Design review of a nanobody against Selenomonas methylated-DNA--protein-cysteine methyltransferase

The target was methylated-DNA--protein-cysteine methyltransferase from Selenomonas.

Target sequence: MIAYAFYESPFGLLKIGVANGKVILIGMVPKADTVSQPTPLSAEVYRQLQEYFAGQRTVFTIPYAFQGTSFQQAVWAQIAKIPYGRTVTYKDIAQAIGKPRAFQATGRAVGANPLTILIPCHRVVGSNGEMTGYAYGLEMKKTLLDLESTSSITCHNTLSHR

Starting nanobody, numbered sequentially along the chain: QVQLVESGGGLVQAGGSLRLSCAASGFTESASLYAWFRRAPGKEREFVAAIFTRTGTAFYTDSVKGRFTISRDHAKNTVSLQMNSLRPEDTAVYYCATRDPPDGFRYWGQGTRVTVSA

Here is the predicted structure of the unmutated complex.
Amino acid sequence: MIAYAFYESPFGLLKIGVANGKVILIGMVPKADTVSQPTPLSAEVYRQLQEYFAGQRTVFTIPYAFQGTSFQQAVWAQIAKIPYGRTVTYKDIAQAIGKPRAFQATGRAVGANPLTILIPCHRVVGSNGEMTGYAYGLEMKKTLLDLESTSSITCHNTLSHR
Amino acid sequence: QVQLVESGGGLVQAGGSLRLSCAASGFTESASLYAWFRRAPGKEREFVAAIFTRTGTAFYTDSVKGRFTISRDHAKNTVSLQMNSLRPEDTAVYYCATRDPPDGFRYWGQGTRVTVSA
């Protein structure tokens, strides 16, 4: 049995699905498409996402499970390892899963990410750092990357000296 | 030197309004997020609102949603918090802050005091 809950976010309505004590879905939807059934786990996911959106959280502590093919799960597992504030390329992911020529399939699996933000597919970029493709639009991808990026505010704090 | 300076605090009756302002100086244009936090007497600092500077997208804690509006005036390099329908529980010192990832909010103002009387 999957319990779905809906929460507002800066990017629109979040849908969170929970089954067997694990999060199995986090996505953006245009409107609620079923009756909302909040659980302690879905509320905790939302609380951590609120902290993330507010710039206060860099690591999630949420139990989740993948539902997908072996190939998809391998891709998503690699995406899960990308640190906050870092990016990798689609090529890097394909190489890491031992299928260095599977670019198109890797791209499709990245786009099929069932756990937006928690599995940080926004951190996967094109080879030139290009912002190509994101399930919820490039503006959201840019905003998430900007939130996570090292600011130039810190770049000059050690150079001025007396 | 990076500085954030808040203003606009004061005493107001419940149901009233105040507009807080935060003047930012010494920044490059790379600051991507500004936030307001507050600290009520005897309590820990809590998040109130944030604005993403690239898109103008705003985010609010549940208790202020619909009553508070965060905005940015790029020309004046200020961030504002319009607070309507104020309640006694909104009484706090309000702080403007900006992020220095990954270390969280690194730059903070001195705070401006808001008192909401019954």
């Amino acid at each position: 049995m999957i319990a779905y809950a809906f929460y507002e976010s800066p990017f629109g309505l979040l849908k969170i699905g929970v089954a067997n004590g694990k999060v199995i879905l986090i996505g953006m939807v245009p409107k609620a498409d079923t009756v909302s059934q909040p659980t302690p786990l879905s509320a905790e996911v939302y609380r951590q996402l609120q902290e993330y959106f507010a710039g206060q959280r860099t690591v999630f502590t949420i139990p989740y499970a993948f539902q997908g093919t072996s190939f998809q799960q391998a891709v998503w597992a690699q995406i899960a390892k990308i640190p906050y504030g870092r990016t990798v390329t689609y090529k890097d992911i394909a190489q890491a899963i031992g299928k260095p020529r599977a670019f198109q399939a890797t791209g499709r699996a990245v786009g099929a990410n069932p756990l937006t933000i928690l599995i940080p597919c926004h951190r996967v970029v094109g080879s030139n750092g290009e912002m190509t493709g994101y399930a919820y639009g490039l503006e959201m991808k840019k905003t998430l990357l900007d939130l996570e990026s090292t600011s130039s505010i810190t770049c000059h704090n050690t150079l001025s000296h007396r | 030197q990076v500085q954030l300076v808040e203003s606009g605090g004061g005493l107001v009756q419940a149901g009233g309004s105040l507009r807080l302002s935060c003047a930012a100086s010494g920044f490059t244009e790379s600051a991507s997020l500004y936030a307001w936090f507050r600290r009520a007497p005897g309590k820990e600092r809590e998040f109130v609102a944030a604005i993403f500077t690239r898109t103008g997208t705003a985010f609010y804690t549940d208790s202020v949603k619909g009553r508070f509006t965060i905005s940015r005036d790029h020309a004046k390099n200020t961030v504002s918090l319009q607070m309507n329908s104020l309640r006694p529980e909104d009484t706090a010192v309000y702080y403007c802050a900006t992020r220095d990832p990954p270390d969280g909010f690194r730059y903070w103002g001195q705070g401006t005091r808001v008192t909401v009387s019954a």

All structures and shifts in binding described here were predicted by computation, and none was checked by measurement.

The first variant, P102->G in the nanobody's CDR3, ranked lower than the starting design. P102 had rested against target Y84, and with glycine the complex could not be modelled reliably. Losing the ring may have both removed that contact and loosened the loop. The starting design remained the incumbent.

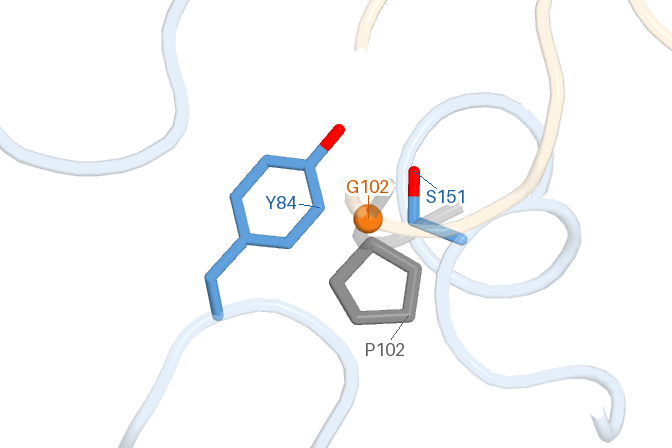
P102->G with target Y84 and S151, showing the old side chain in gray, the new one in orange and target residues in blue. Here and below, any dashes link polar atoms that lie close in one sampled model; only those that persist from model to model count as bonds in the text.

Y34->M + R99->K was predicted to bind more weakly. Binder Y34, in CDR1, had no consistent target contact, whereas R99, in CDR3, had hydrogen-bonded to target Y84 and the G55 backbone. The variant gave no dependable pose, and the loss could not be assigned to either change.

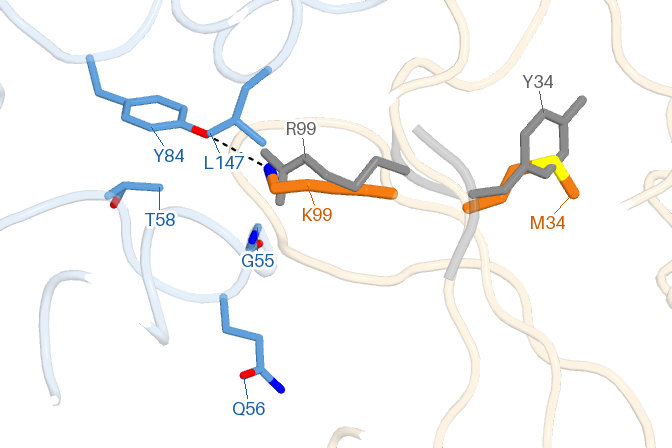
R99->K and Y34->M with target G55, Q56, T58, Y84 and L147.

With R54->N in CDR2, predicted affinity fell. The arginine had formed a salt bridge with target D146, which a neutral amide cannot do. That is a plausible cause, although the variant's placement was too uncertain to show new contacts.

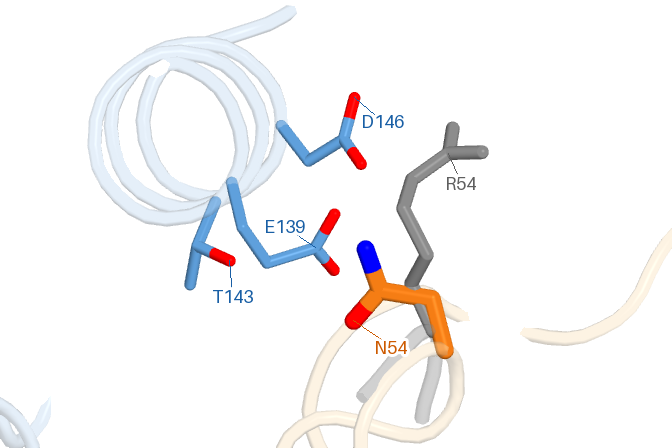
R54->N, laid onto the incumbent's pose, with target E139, T143 and D146.

F52->Y + F105->Y ranked far higher. In CDR2, binder Y52 kept the phenylalanine's contacts with target P10, T143 and L147 and added a hydrogen bond to the F53 backbone. In CDR3, Y105 stayed against target A54, G55 and Q56 and added one to the A54 backbone. Each hydroxyl apparently reached an available backbone group without costing its ring any packing, though their contributions were not separated. Both changes were carried forward.

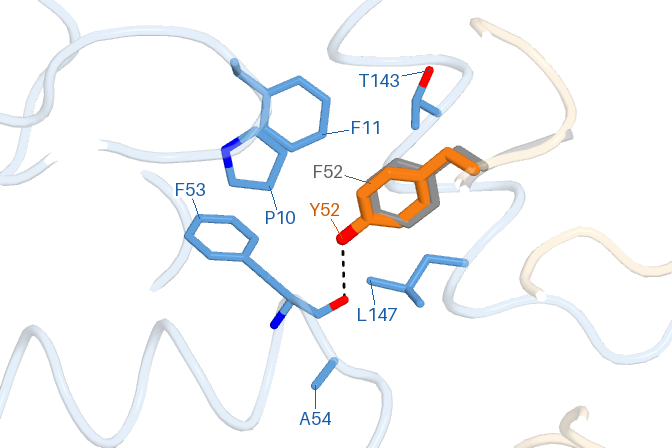
F52->Y with target P10, F11, F53, A54, T143 and L147.

E29->D + L33->R, both in CDR1, was predicted to be strongly deleterious relative to the new incumbent. Binder E29 had only grazed target S152, and L33 had lain at the edge of contact with target F53, A54, G55 and L147. No reliable complex emerged. A long, charged side chain may suit those largely nonpolar surroundings poorly, but the arginine was not tested alone.

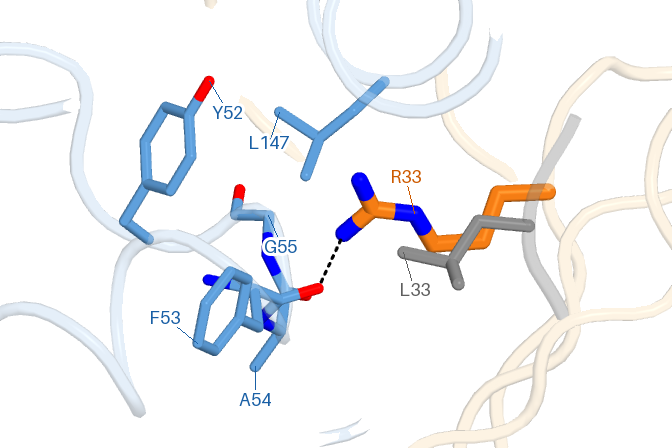
L33->R with target residues Y52, F53, A54, G55 and L147.

Predicted affinity fell sharply with E29->Y + R54->N. Binder Y29 spread across target S151 through T154, where glutamate had hardly made contact. Binder N54 still reached target K142 and D146, but a hydrogen bond to D146 replaced the salt bridge. As with the earlier asparagine variant, this suggested that the charge mattered, and any benefit from the tyrosine was not enough to compensate.

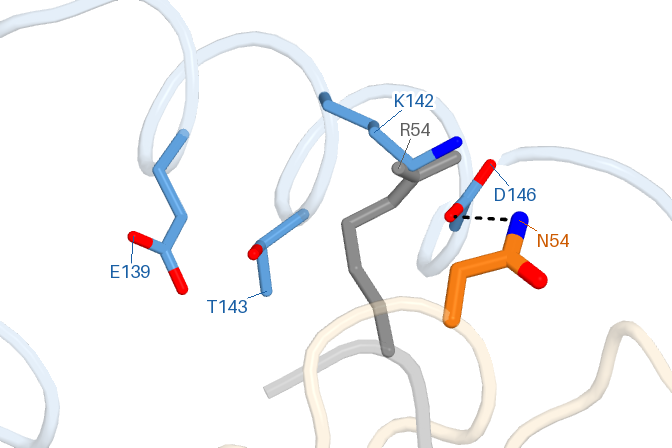
R54->N with target E139, K142, T143 and D146.

The CDR2 pair Y52->L + F59->I ranked lower. Binder L52 retained target T143 and L147 but lost P10 and the hydrogen bond to the F53 backbone. Binder I59 retained target P10 and F53 but lost Q50 and A54. Elsewhere, binder S32 came away from target D146. Leucine's lack of a hydroxyl may explain part of the decline, though neither change was isolated.

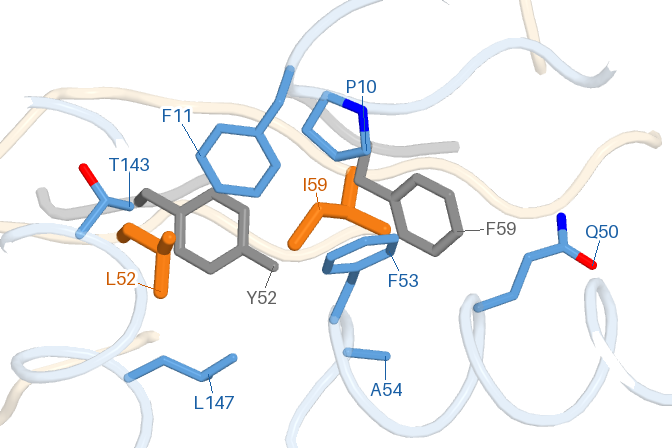
Y52->L and F59->I with target P10, F11, Q50, F53, A54, T143 and L147.

T57->V + R99->K was predicted to bind more tightly. The pose shifted, and binder position 57, in CDR2, moved from target P10 to F11 and T143. K99 kept the arginine's contact with target G55 and its hydrogen bond to Y84, but not its bonds to the G55 and L147 backbones. Binder T55 gained a hydrogen bond to target T143 and contact with K142. Exchanging threonine's hydroxyl for a methyl may suit the nonpolar surface around target F11, but either change could have driven the gain. This variant became the incumbent.

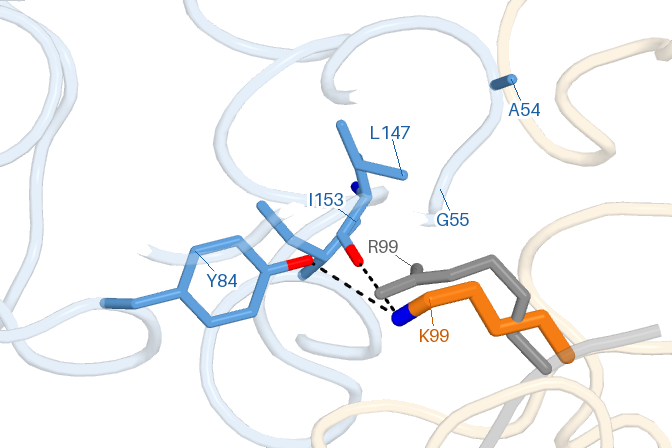
R99->K with target A54, G55, Y84, L147 and I153.

S32->Y + Y105->L ranked far lower. In CDR1, where serine had made only glancing contact, Y32 lay against target D146 and L147 and hydrogen-bonded to the T143 backbone. Binder L105, however, lost the bond to the target A54 backbone and found no steady partner. The pose shifted too, drawing binder Y52 off target L147. The missing hydrogen bond, the added bulk at position 32, or both may have been responsible.

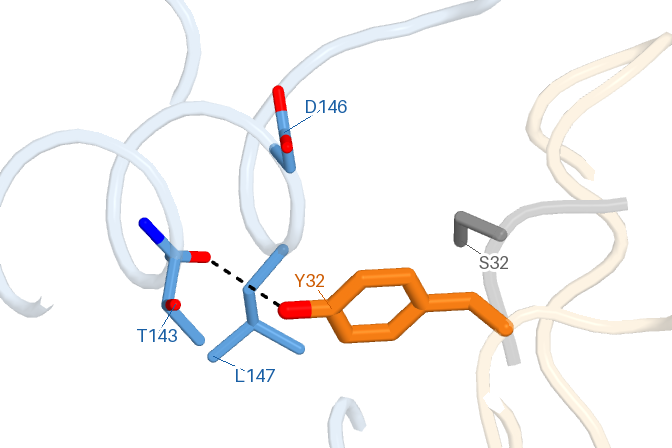
S32->Y with target T143, D146 and L147.

With V57->I + K99->R, the nanobody was predicted to bind more weakly. Binder I57 touched target P10 and F11 rather than F11 and T143, and R99 regained its hydrogen bonds to the target G55 and L147 backbones. Binder T55 traded packing against target K142 and T143 for E139. Extra hydrogen bonds thus did not ensure a higher rank, perhaps because CDR2 sat less snugly against the helix bearing target T143.

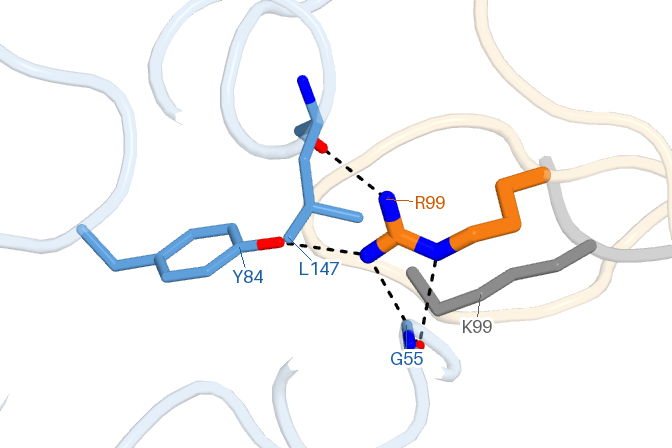
K99->R with target G55, Y84 and L147.

L33->I + A58->T was predicted to be roughly neutral. Binder I33 met target L147 as leucine had, and position 58, in CDR2, only brushed target P10 with either side chain. Elsewhere, binder T55 gained contact with target E139, while framework D62 lost a hydrogen bond to target Y46. These modest substitutions seemed tolerated, but neither was carried forward.

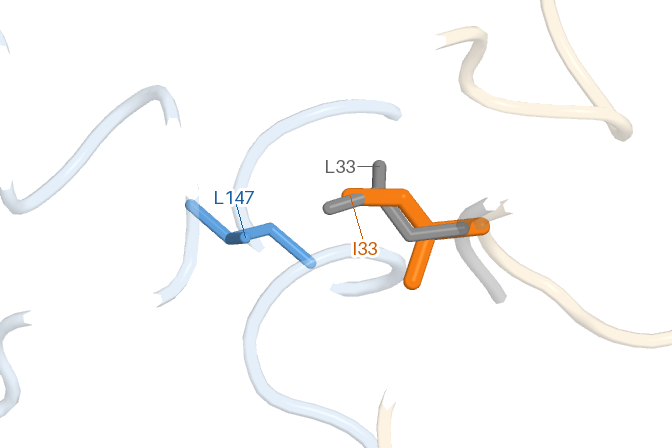
L33->I with target L147, the incumbent laid onto the variant's pose.

For L33->Y + P101->Y, predicted affinity fell steeply. Binder L33 had contacted target L147, and P101, in CDR3, had lain along target E148, S149 and T150. The variant could not be placed with confidence, so crowding by the aromatic rings and loss of proline's rigidity remained only possible explanations.

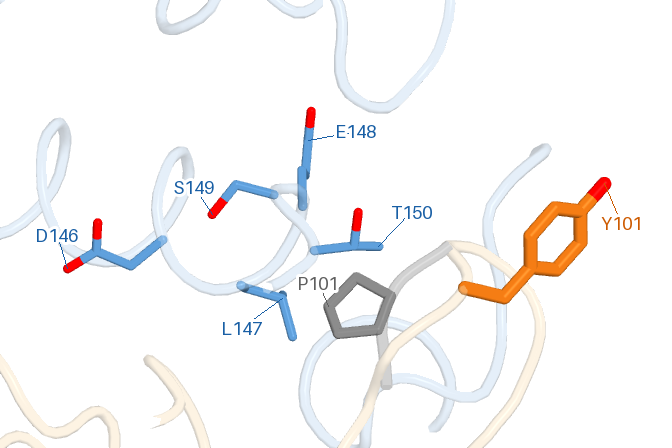
P101->Y with target D146, L147, E148, S149 and T150.

L33->M + K99->Y ranked far lower than the incumbent. Binder L33 had sat against target L147 and K99 had hydrogen-bonded to target Y84, but no trustworthy pose showed what replaced those contacts. A rigid ring may fit poorly where the flexible, positive lysine and arginine had both reached target Y84, though methionine could also have contributed.

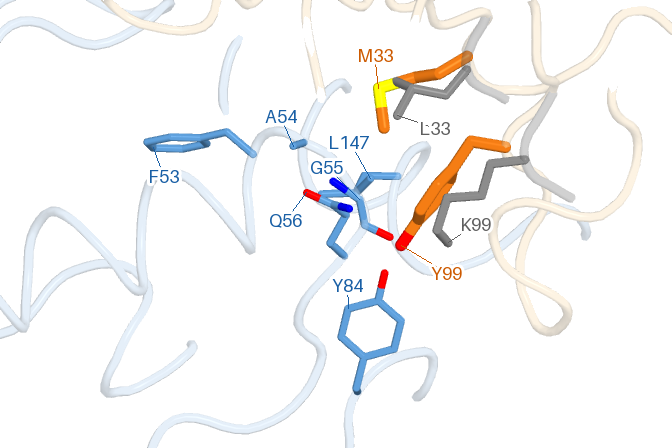
K99->Y and L33->M, laid onto the incumbent's pose, with target F53, A54, G55, Q56, Y84 and L147.

The single change R54->H was predicted to be strongly deleterious. Histidine still touched target D146 and hydrogen-bonded to it, but the salt bridge was gone. Like asparagine, histidine is shorter than arginine and usually uncharged, which supported the inference that this aspartate favors a long, positive partner.

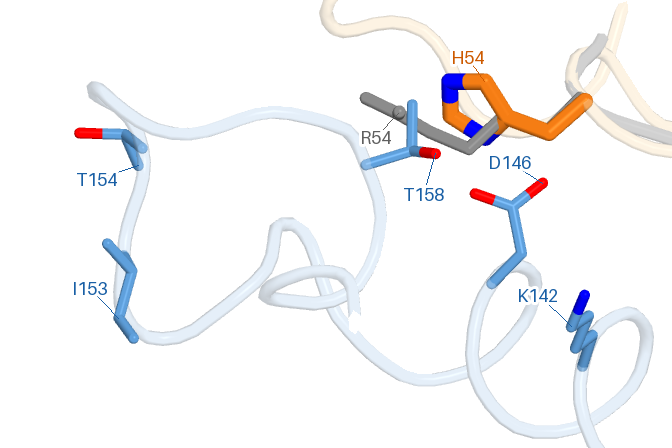
R54->H with target K142, D146, I153, T154 and T158.

With F59->A, predicted affinity rose. The phenylalanine had covered target P10, Q50, F53 and A54, whereas alanine scarcely reached P10 and F53. Binder T55 gained contact with target E139, and binder R54 came close to the like-charged target K142. These contacts do not readily explain the gain. The change was kept.

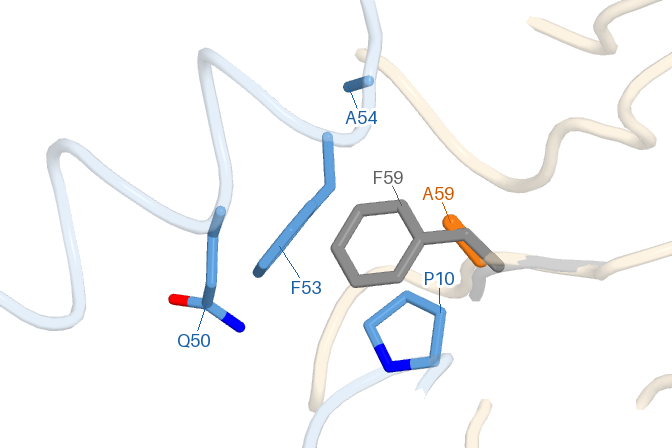
F59->A with target P10, Q50, F53 and A54.

The best design overall carried F52->Y + T57->V + F59->A + R99->K + F105->Y. It ranked far higher than the starting nanobody, and its interface was modelled with confidence.

Final sequence: QVQLVESGGGLVQAGGSLRLSCAASGFTESASLYAWFRRAPGKEREFVAAIYTRTGVAAYTDSVKGRFTISRDHAKNTVSLQMNSLRPEDTAVYYCATKDPPDGYRYWGQGTRVTVSA

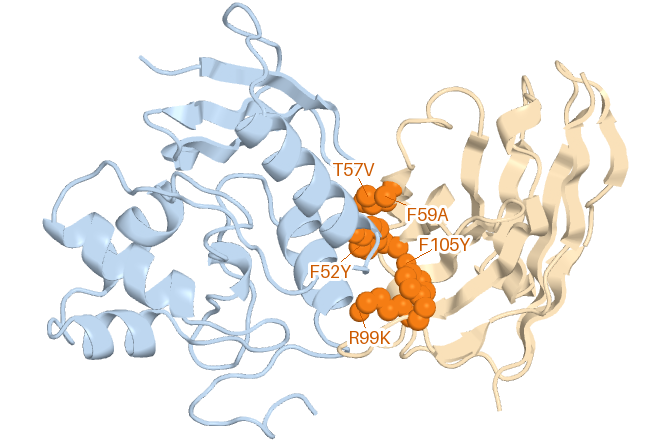
The whole final complex, with the target in pale blue, the binder in pale orange and side chains that differ from the start as orange spheres.

Against this target, the predictions favor arginine at binder position 54 for a salt bridge with target D146, and tyrosines at 52 and 105 for hydrogen bonds to the target F53 and A54 backbones. They favor valine at 57, against target P10, F11 and T143, together with lysine at 99, reaching target Y84 and the L147 backbone. They also prefer alanine to phenylalanine at 59 and proline to glycine at 102. The rest of the modelled interface rested on binder L33, where isoleucine seemed tolerated, T55 against target E139, K142 and T143, and P101 along target E148 to T150. Framework F37, F47, D62 and K65 also made contacts but were never varied.

The predictions argue most clearly against asparagine or histidine at binder position 54. On evidence from paired changes only, they also discourage leucine at 52 or 105, tyrosine at 32, 99 or 101, and arginine, tyrosine or methionine at 33. Overall, they favor keeping the salt bridge and the hydrogen bonds from binder Y52 and Y105 over simply adding contact with larger side chains.